Scientist: A phenylalanine sits just past the end of a helix at this site on a DUF4440 domain-containing protein from Hyphomicrobiales. That protein is our target, and the binder is a nanobody.

Target sequence: MIASVSNDPTGAQVDVATSADEREVRAVLDRWVRAIRSHDLDAVCAERTDDIVMFDVPEPIRLAGMGEYRSSWVQYFAFEGSREFQLQDLHVVCGSDLAWAHALLRCEGVPEATARLTVGFVKQDGAWRVAHEHHSGPAK

Starting nanobody: QVQLVETGGGLVQPGGSLRLSCTASGFTDDIKVMTWYRQAPGKQRELVAVINLRSGKTNYTDSVRGRFTISRDNTKNMVYLQMNSLKPEDTAVYYCNVEYWGSWGQGTQVTVSS

Backbone model:
Amino acid sequence: MIASVSNDPTGAQVDVATSADEREVRAVLDRWVRAIRSHDLDAVCAERTDDIVMFDVPEPIRLAGMGEYRSSWVQYFAFEGSREFQLQDLHVVCGSDLAWAHALLRCEGVPEATARLTVGFVKQDGAWRVAHEHHSGPAK
Amino acid sequence: QVQLVETGGGLVQPGGSLRLSCTASGFTDDIKVMTWYRQAPGKQRELVAVINLRSGKTNYTDSVRGRFTISRDNTKNMVYLQMNSLKPEDTAVYYCNVEYWGSWGQGTQVTVSS
């Protein structure tokens, strides 16, 4: 195995998750960011669970299921800053069958230039999928 | 301060058409995106269509794509929703709103029944 499951400075393998699992969780997010920037709605919705729940900035208070999740991106793509969507300071906590992550969201030139994201992942049939997203900004 | 008033709703038979209007008083250059939503009885408000007022780019939810058209008349500070091939499931109160932070108006009722 050329990659350790952790960055332990002693070289000892930590029994948490393989480096392959964390790499794949990060890759899921990277593909998602690229899909948002290209306005590829099908690719944005890929690698999500069918029963995904999202808490987003605009109404409604909760988006439940793939249909509502997909529709939320229809509005966001109308904002030109969506093509500059990026994650900053991404931190991932990865177990063997559950993971979560948090990051800052940056979109140059739009009100959402400083927001935050929390993402929950599950592993289904050997594939990592997003089951929950929480997008928020500080209260004004 | 922007106030939004929706008009143009009514009773129509399946397959019919309606054109909704969103009149903005105080419509300003600060508003870049307008959105039509709808709320059927017992359901959450859901997105229908969106327009970028600067570029003219539009988008739609899947259930209305190809049947509804959102548009803007820059000379009148109005946004429209042309609804064609209406179905009973389009029955709802329709609202327009601005960006992510606008206030809701009273909406306009659309009823599609035979």

Colleague: The structures and binding effects we discuss all come from prediction, not measurement. Numbering is sequential along each chain, with no antibody scheme. Replacements are always in the binder, and their contact partners belong to the target.

Scientist: Take S to I at position 55 and E to L at position 99. S55 grazes target E80, while E99 rests on that phenylalanine, F79, and hydrogen-bonds through its backbone to Q75.

Colleague: That candidate comes out far behind the start in the prediction. It has no reliable pose, so contacts cannot explain why.

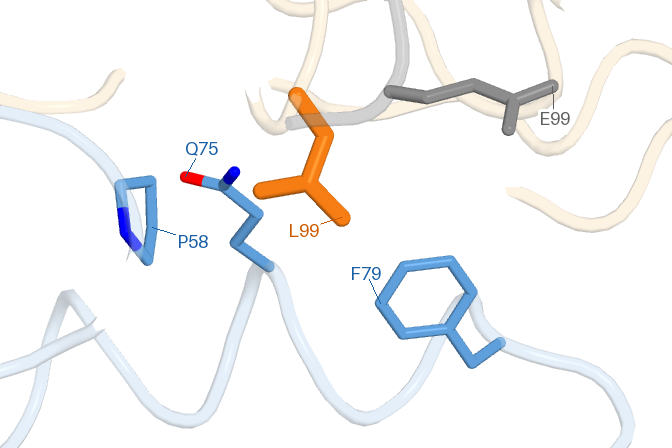
E to L at position 99, with the old side chain gray, the new one orange and target P58, Q75 and F79 blue. Each close-up shows one of several predicted models, with close polar atoms joined by dashes; some don't hold up in repeat predictions, and the text doesn't count them.

Scientist: What about V to P at position 33, K to T at position 57 and Y to F at position 100? V33 touches target A78 and F79, K57 hydrogen-bonds to H39, and Y100 lies against P58, Q75, Y76 and F79.

Colleague: Far behind in the prediction, with no dependable placement. Proline may distort CDR1, but its effect isn't isolated.

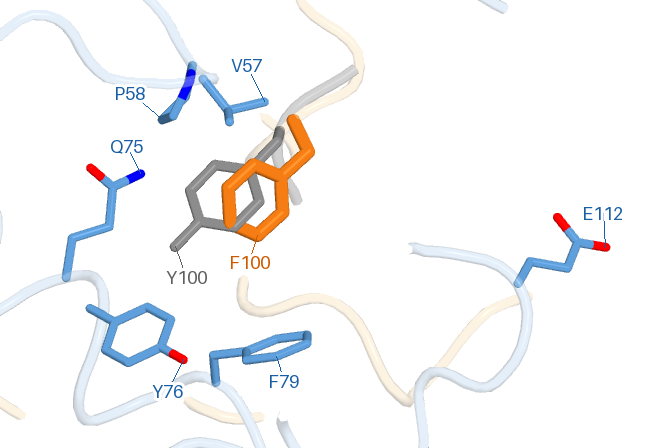
Y to F at position 100, with target P58, Q75, Y76 and F79.

Scientist: And E to Y at position 99 alone, where glutamate meets target Q75 and F79?

Colleague: The prediction puts it behind, its pose uncertain. A bulky ring may be hard to accommodate in this version of the interface.

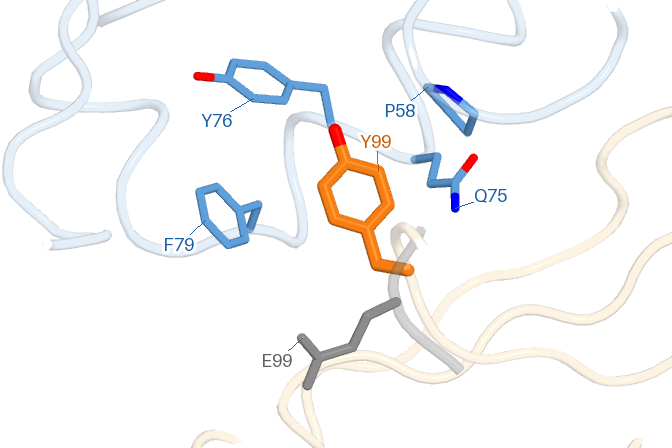
E to Y at position 99, with target P58, Q75 and F79.

Scientist: Suppose we combine V to I at position 33, N to Q at position 59 and Y to K at position 100? The originals touch the target helix at A78, V74 and Q75, respectively.

Colleague: That comes out far behind, without a trustworthy pose. Lysine may be a poor substitute for a ring against target P58 and F79.

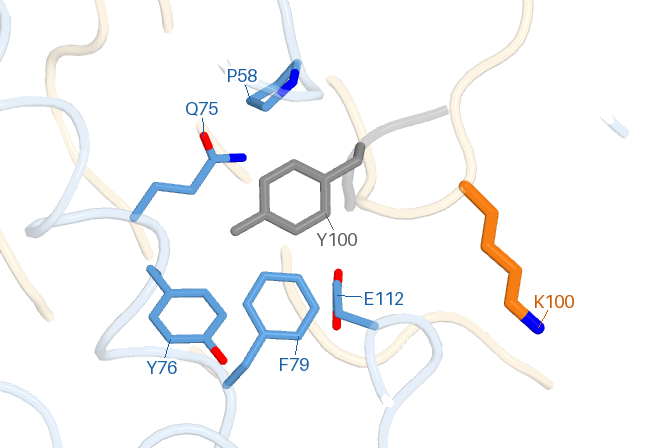
Y to K at position 100, overlaid on the earlier pose, with target P58 and F79.

Scientist: How about T to Y at position 35 with Y to V at position 100? T35 hydrogen-bonds to target Q75, which Y100 also touches.

Colleague: It falls far behind in the prediction, and no clear pose emerges. Tyrosine might crowd Q75, while valine offers less packing surface.

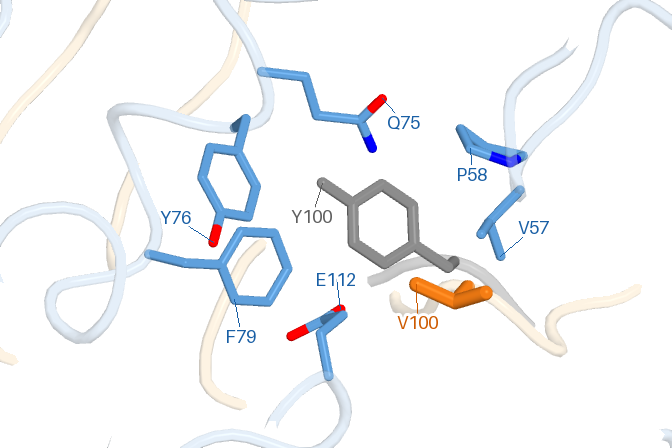
Y to V at position 100, overlaid on the earlier pose, with target P58, Q75 and F79.

Scientist: What does V to T at position 33 do, where valine sits against target A78 and F79?

Colleague: Alone, it leaves the candidate far behind, with no reliable placement. The two side chains are similar in shape, so I infer that this nonpolar patch tolerates a hydroxyl poorly.

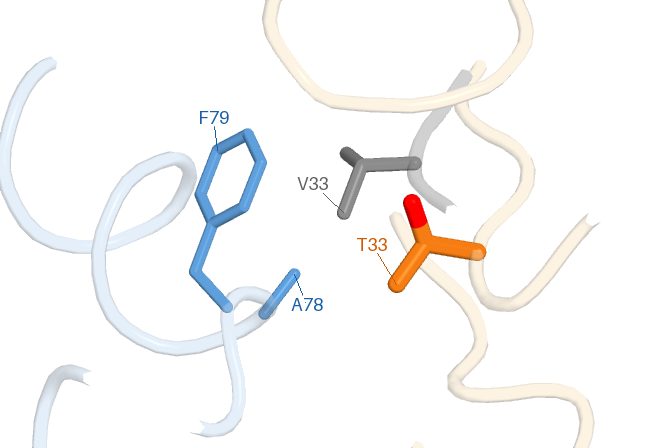
V to T at position 33, with target A78 and F79.

Scientist: Consider T to N at position 35, V to I at position 50 and Y to G at position 100. All three originals contact target Q75, and V50 also meets V74 and A78.

Colleague: This comes out far behind, its pose unresolved. Glycine removes the ring and may loosen CDR3, though either other replacement could contribute.

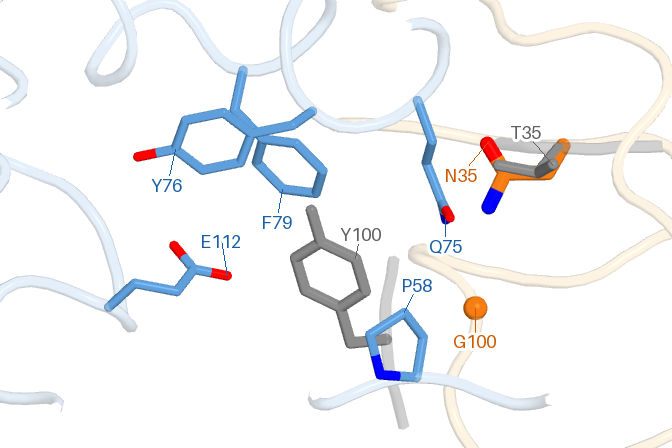
Y to G at position 100 and T to N at position 35, overlaid on the earlier pose, with target Q75 and F79.

Scientist: And V to I at position 33, V to L at position 50 and S to K at position 55? Both valines touch target A78, and the serine brushes E80.

Colleague: The prediction places it far behind and offers no firm pose. Enlarging both valines might crowd the helix.

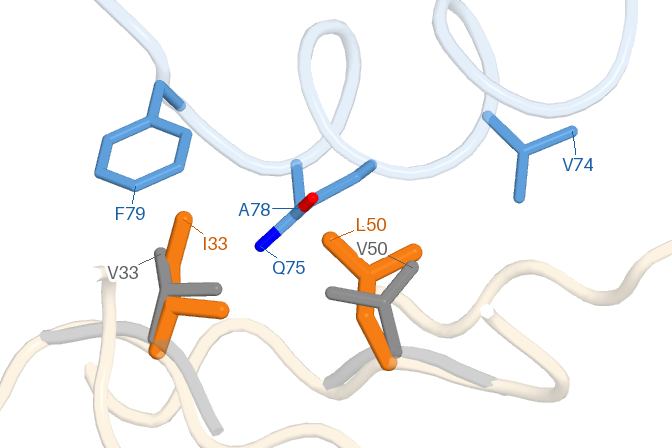
V to L at position 50 and V to I at position 33, overlaid on the earlier pose, with target V74, A78 and F79.

Scientist: What if V to I at position 33 accompanies Y to F at position 100? Both originals lean on target F79.

Colleague: Conservative as they look, together they come out far behind. Without a credible pose, I can't separate the added bulk from the lost hydroxyl.

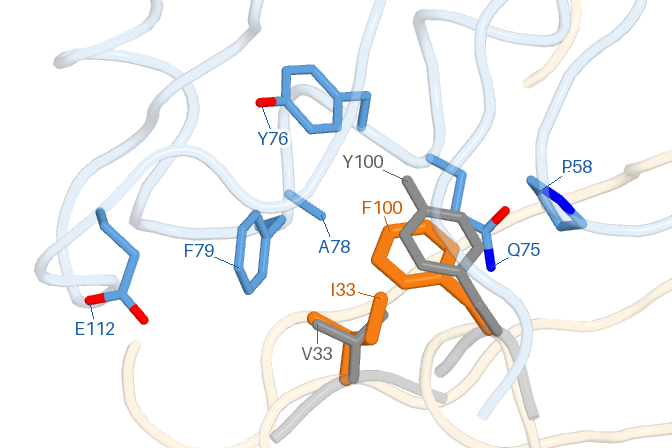
Y to F at position 100 and V to I at position 33, with target P58, A78 and F79.

Scientist: Take K to I at position 57 and E to M at position 99. K57 bonds to target H39 near the like-charged R83, and E99 meets Q75 and F79.

Colleague: Behind in the prediction, with no dependable contacts to explain it. The start remains the running best.

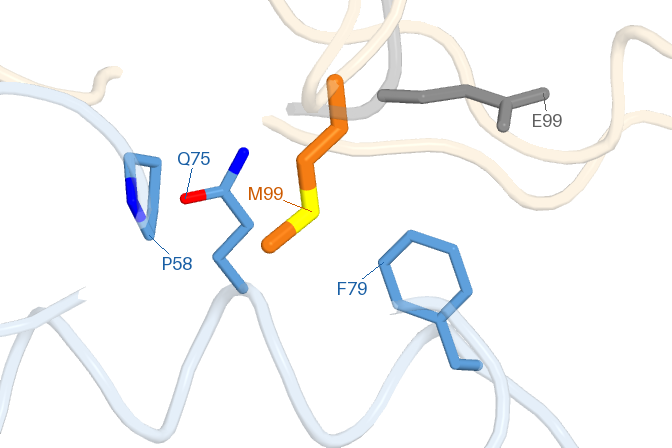
E to M at position 99, with target P58, Q75 and F79.

Scientist: How about K to R at position 32 with K to I at position 57? K32 has no lasting target contact, while K57 has that bond to H39.

Colleague: This candidate comes out ahead in the prediction and becomes the running best. R32 lies against target F79, I57 has no steady partner, and binder N59 gains a hydrogen bond to the backbone of V74. The added contacts could help, as could removing a positive charge near target R83, but neither replacement is isolated.

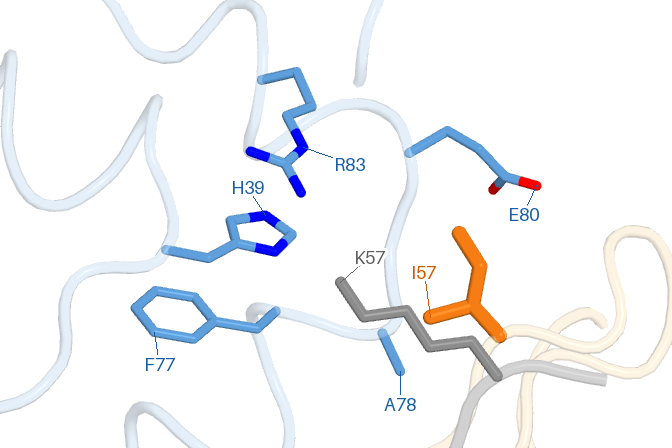
K to I at position 57, with target H39, A78 and R83.

Scientist: Keeping those, what about S to K at position 55, where serine only skims target E80?

Colleague: It comes out about level and isn't kept. K55 rests against E80 and forms a salt bridge, whose benefit may be offset by the cost of shedding water and restraining lysine.

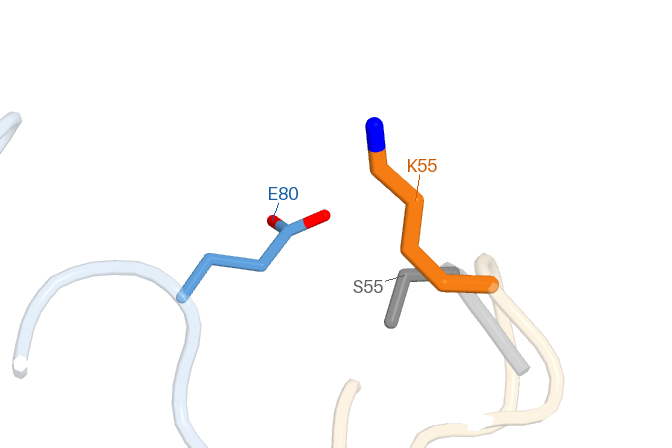
S to K at position 55, with target E80.

Scientist: Then I to K at position 57, E to S at position 99 and Y to R at position 100? I57 lacks a regular partner, E99 now just brushes target Q75 and F79, and Y100 contacts P58 and F79.

Colleague: Far behind the running best, with no convincing pose. Restored repulsion near target R83 and the lost aromatic ring are both plausible causes.

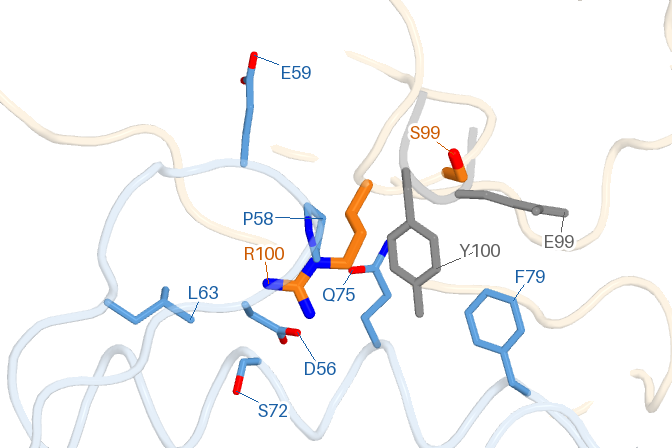
Y to R at position 100 and E to S at position 99, overlaid on the earlier pose, with target P58, Q75 and F79.

Scientist: Consider V to I at position 33, S to K at position 55 and E to Y at position 99. V33 contacts target A78 and F79, S55 grazes E80, and E99 lightly touches Q75 and F79.

Colleague: The prediction puts it ahead, and all three carry forward. I33 keeps valine's partners, K55 meets E80, and Y99 spreads across P58, Q75 and F79. Binder I57 and Y100 gain contacts with target A78 and V57, respectively, while binder Q44 loses P60. Broader nonpolar packing may explain the gain. Yet Y99 alone set the starting design back, so its value seems to depend on the surrounding replacements.

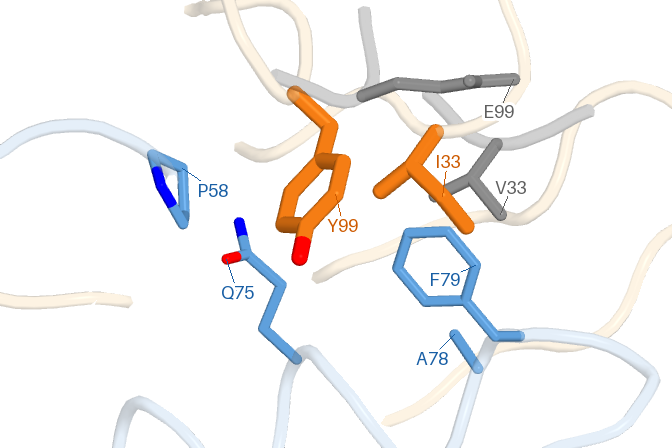
E to Y at position 99 and V to I at position 33, with target P58, Q75, A78 and F79.

Scientist: From there, R to L at position 32 and I to T at position 33? Both originals touch target F79, with R32 also salt-bridging to E108 and I33 meeting A78.

Colleague: That comes out far behind and cannot be placed reliably. Leucine cannot form the salt bridge, and threonine probably repeats its earlier polarity mismatch.

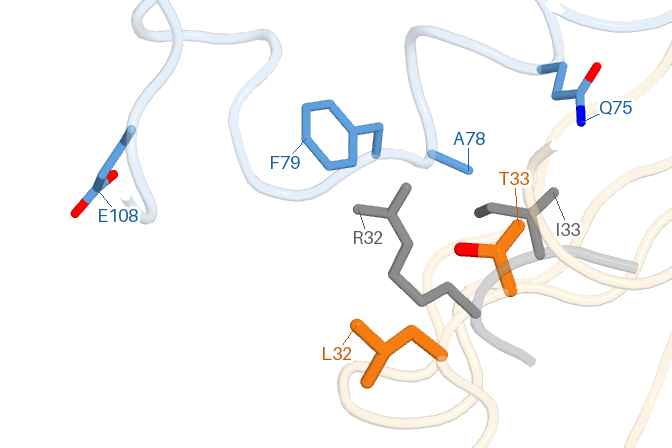
I to T at position 33 and R to L at position 32, with target A78, F79 and E108.

Scientist: And I to L at position 33 alone, where isoleucine sits on target A78 and F79?

Colleague: Ahead in the prediction, making it the running best. Leucine has the same partners, so the contacts don't explain the gain. Branching farther from the backbone may simply fit better.

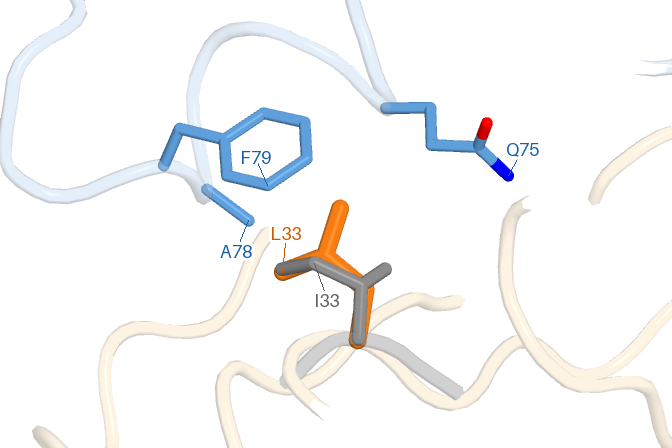
I to L at position 33, with target Q75, A78 and F79.

Scientist: What about R to Y at position 32 and L to E at position 33? R32 touches target F79 and salt-bridges to E80 and E108, while L33 covers A78 and F79.

Colleague: It comes out far behind in the prediction, in a different pose. Y32 lies against target G109 and V110, while E33 touches F79 and E80 and hydrogen-bonds to the backbones of E80 and G81. Those bonds apparently don't repay losing the salt bridges and putting charge at a nonpolar patch.

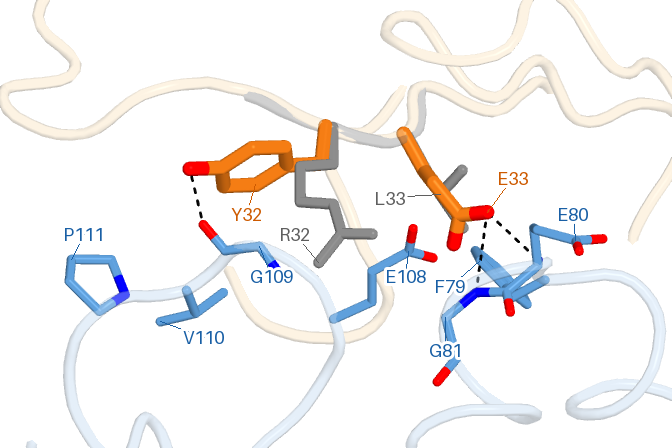
L to E at position 33 and R to Y at position 32, with the old binder overlaid on the new pose beside target F79, E80, G81, G109 and V110.

Scientist: Which design is best overall?

Colleague: The one carrying R32, L33, K55, I57 and Y99. It comes out far ahead of the start in the prediction, with moderate confidence in its interface.

Its sequence: QVQLVETGGGLVQPGGSLRLSCTASGFTDDIRLMTWYRQAPGKQRELVAVINLRKGITNYTDSVRGRFTISRDNTKNMVYLQMNSLKPEDTAVYYCNVYYWGSWGQGTQVTVSS

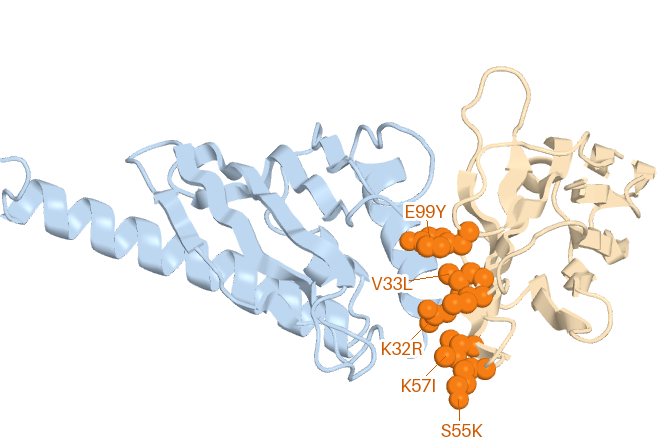
The final complex, with the target pale blue, the binder pale orange and side chains that differ from the start as orange spheres.

Scientist: So what does this target want from a binder?

Colleague: The predictions favor surrounding target F79 with leucine at binder position 33, tyrosine at 99 in this combination, and arginine at 32, which also pairs with target E80 and E108. They favor keeping binder Y100 against target V57 and P58. Every candidate replacing it falls far behind, though none changes it alone.

Along the helix, the favored design keeps binder T35 and Y37 hydrogen-bonded to target Q75, with nonpolar L47, V50 and I57 alongside. Binder N52 and N59 bond to the target backbone, and D62 pairs with target R70. Lysine at 55 adds no clear predicted benefit by itself.

Above all, the predictions argue against a polar residue at position 33. More tentatively, they discourage losing arginine at 32, enlarging 35 or 50, and placing positive charge at 57 near target R83.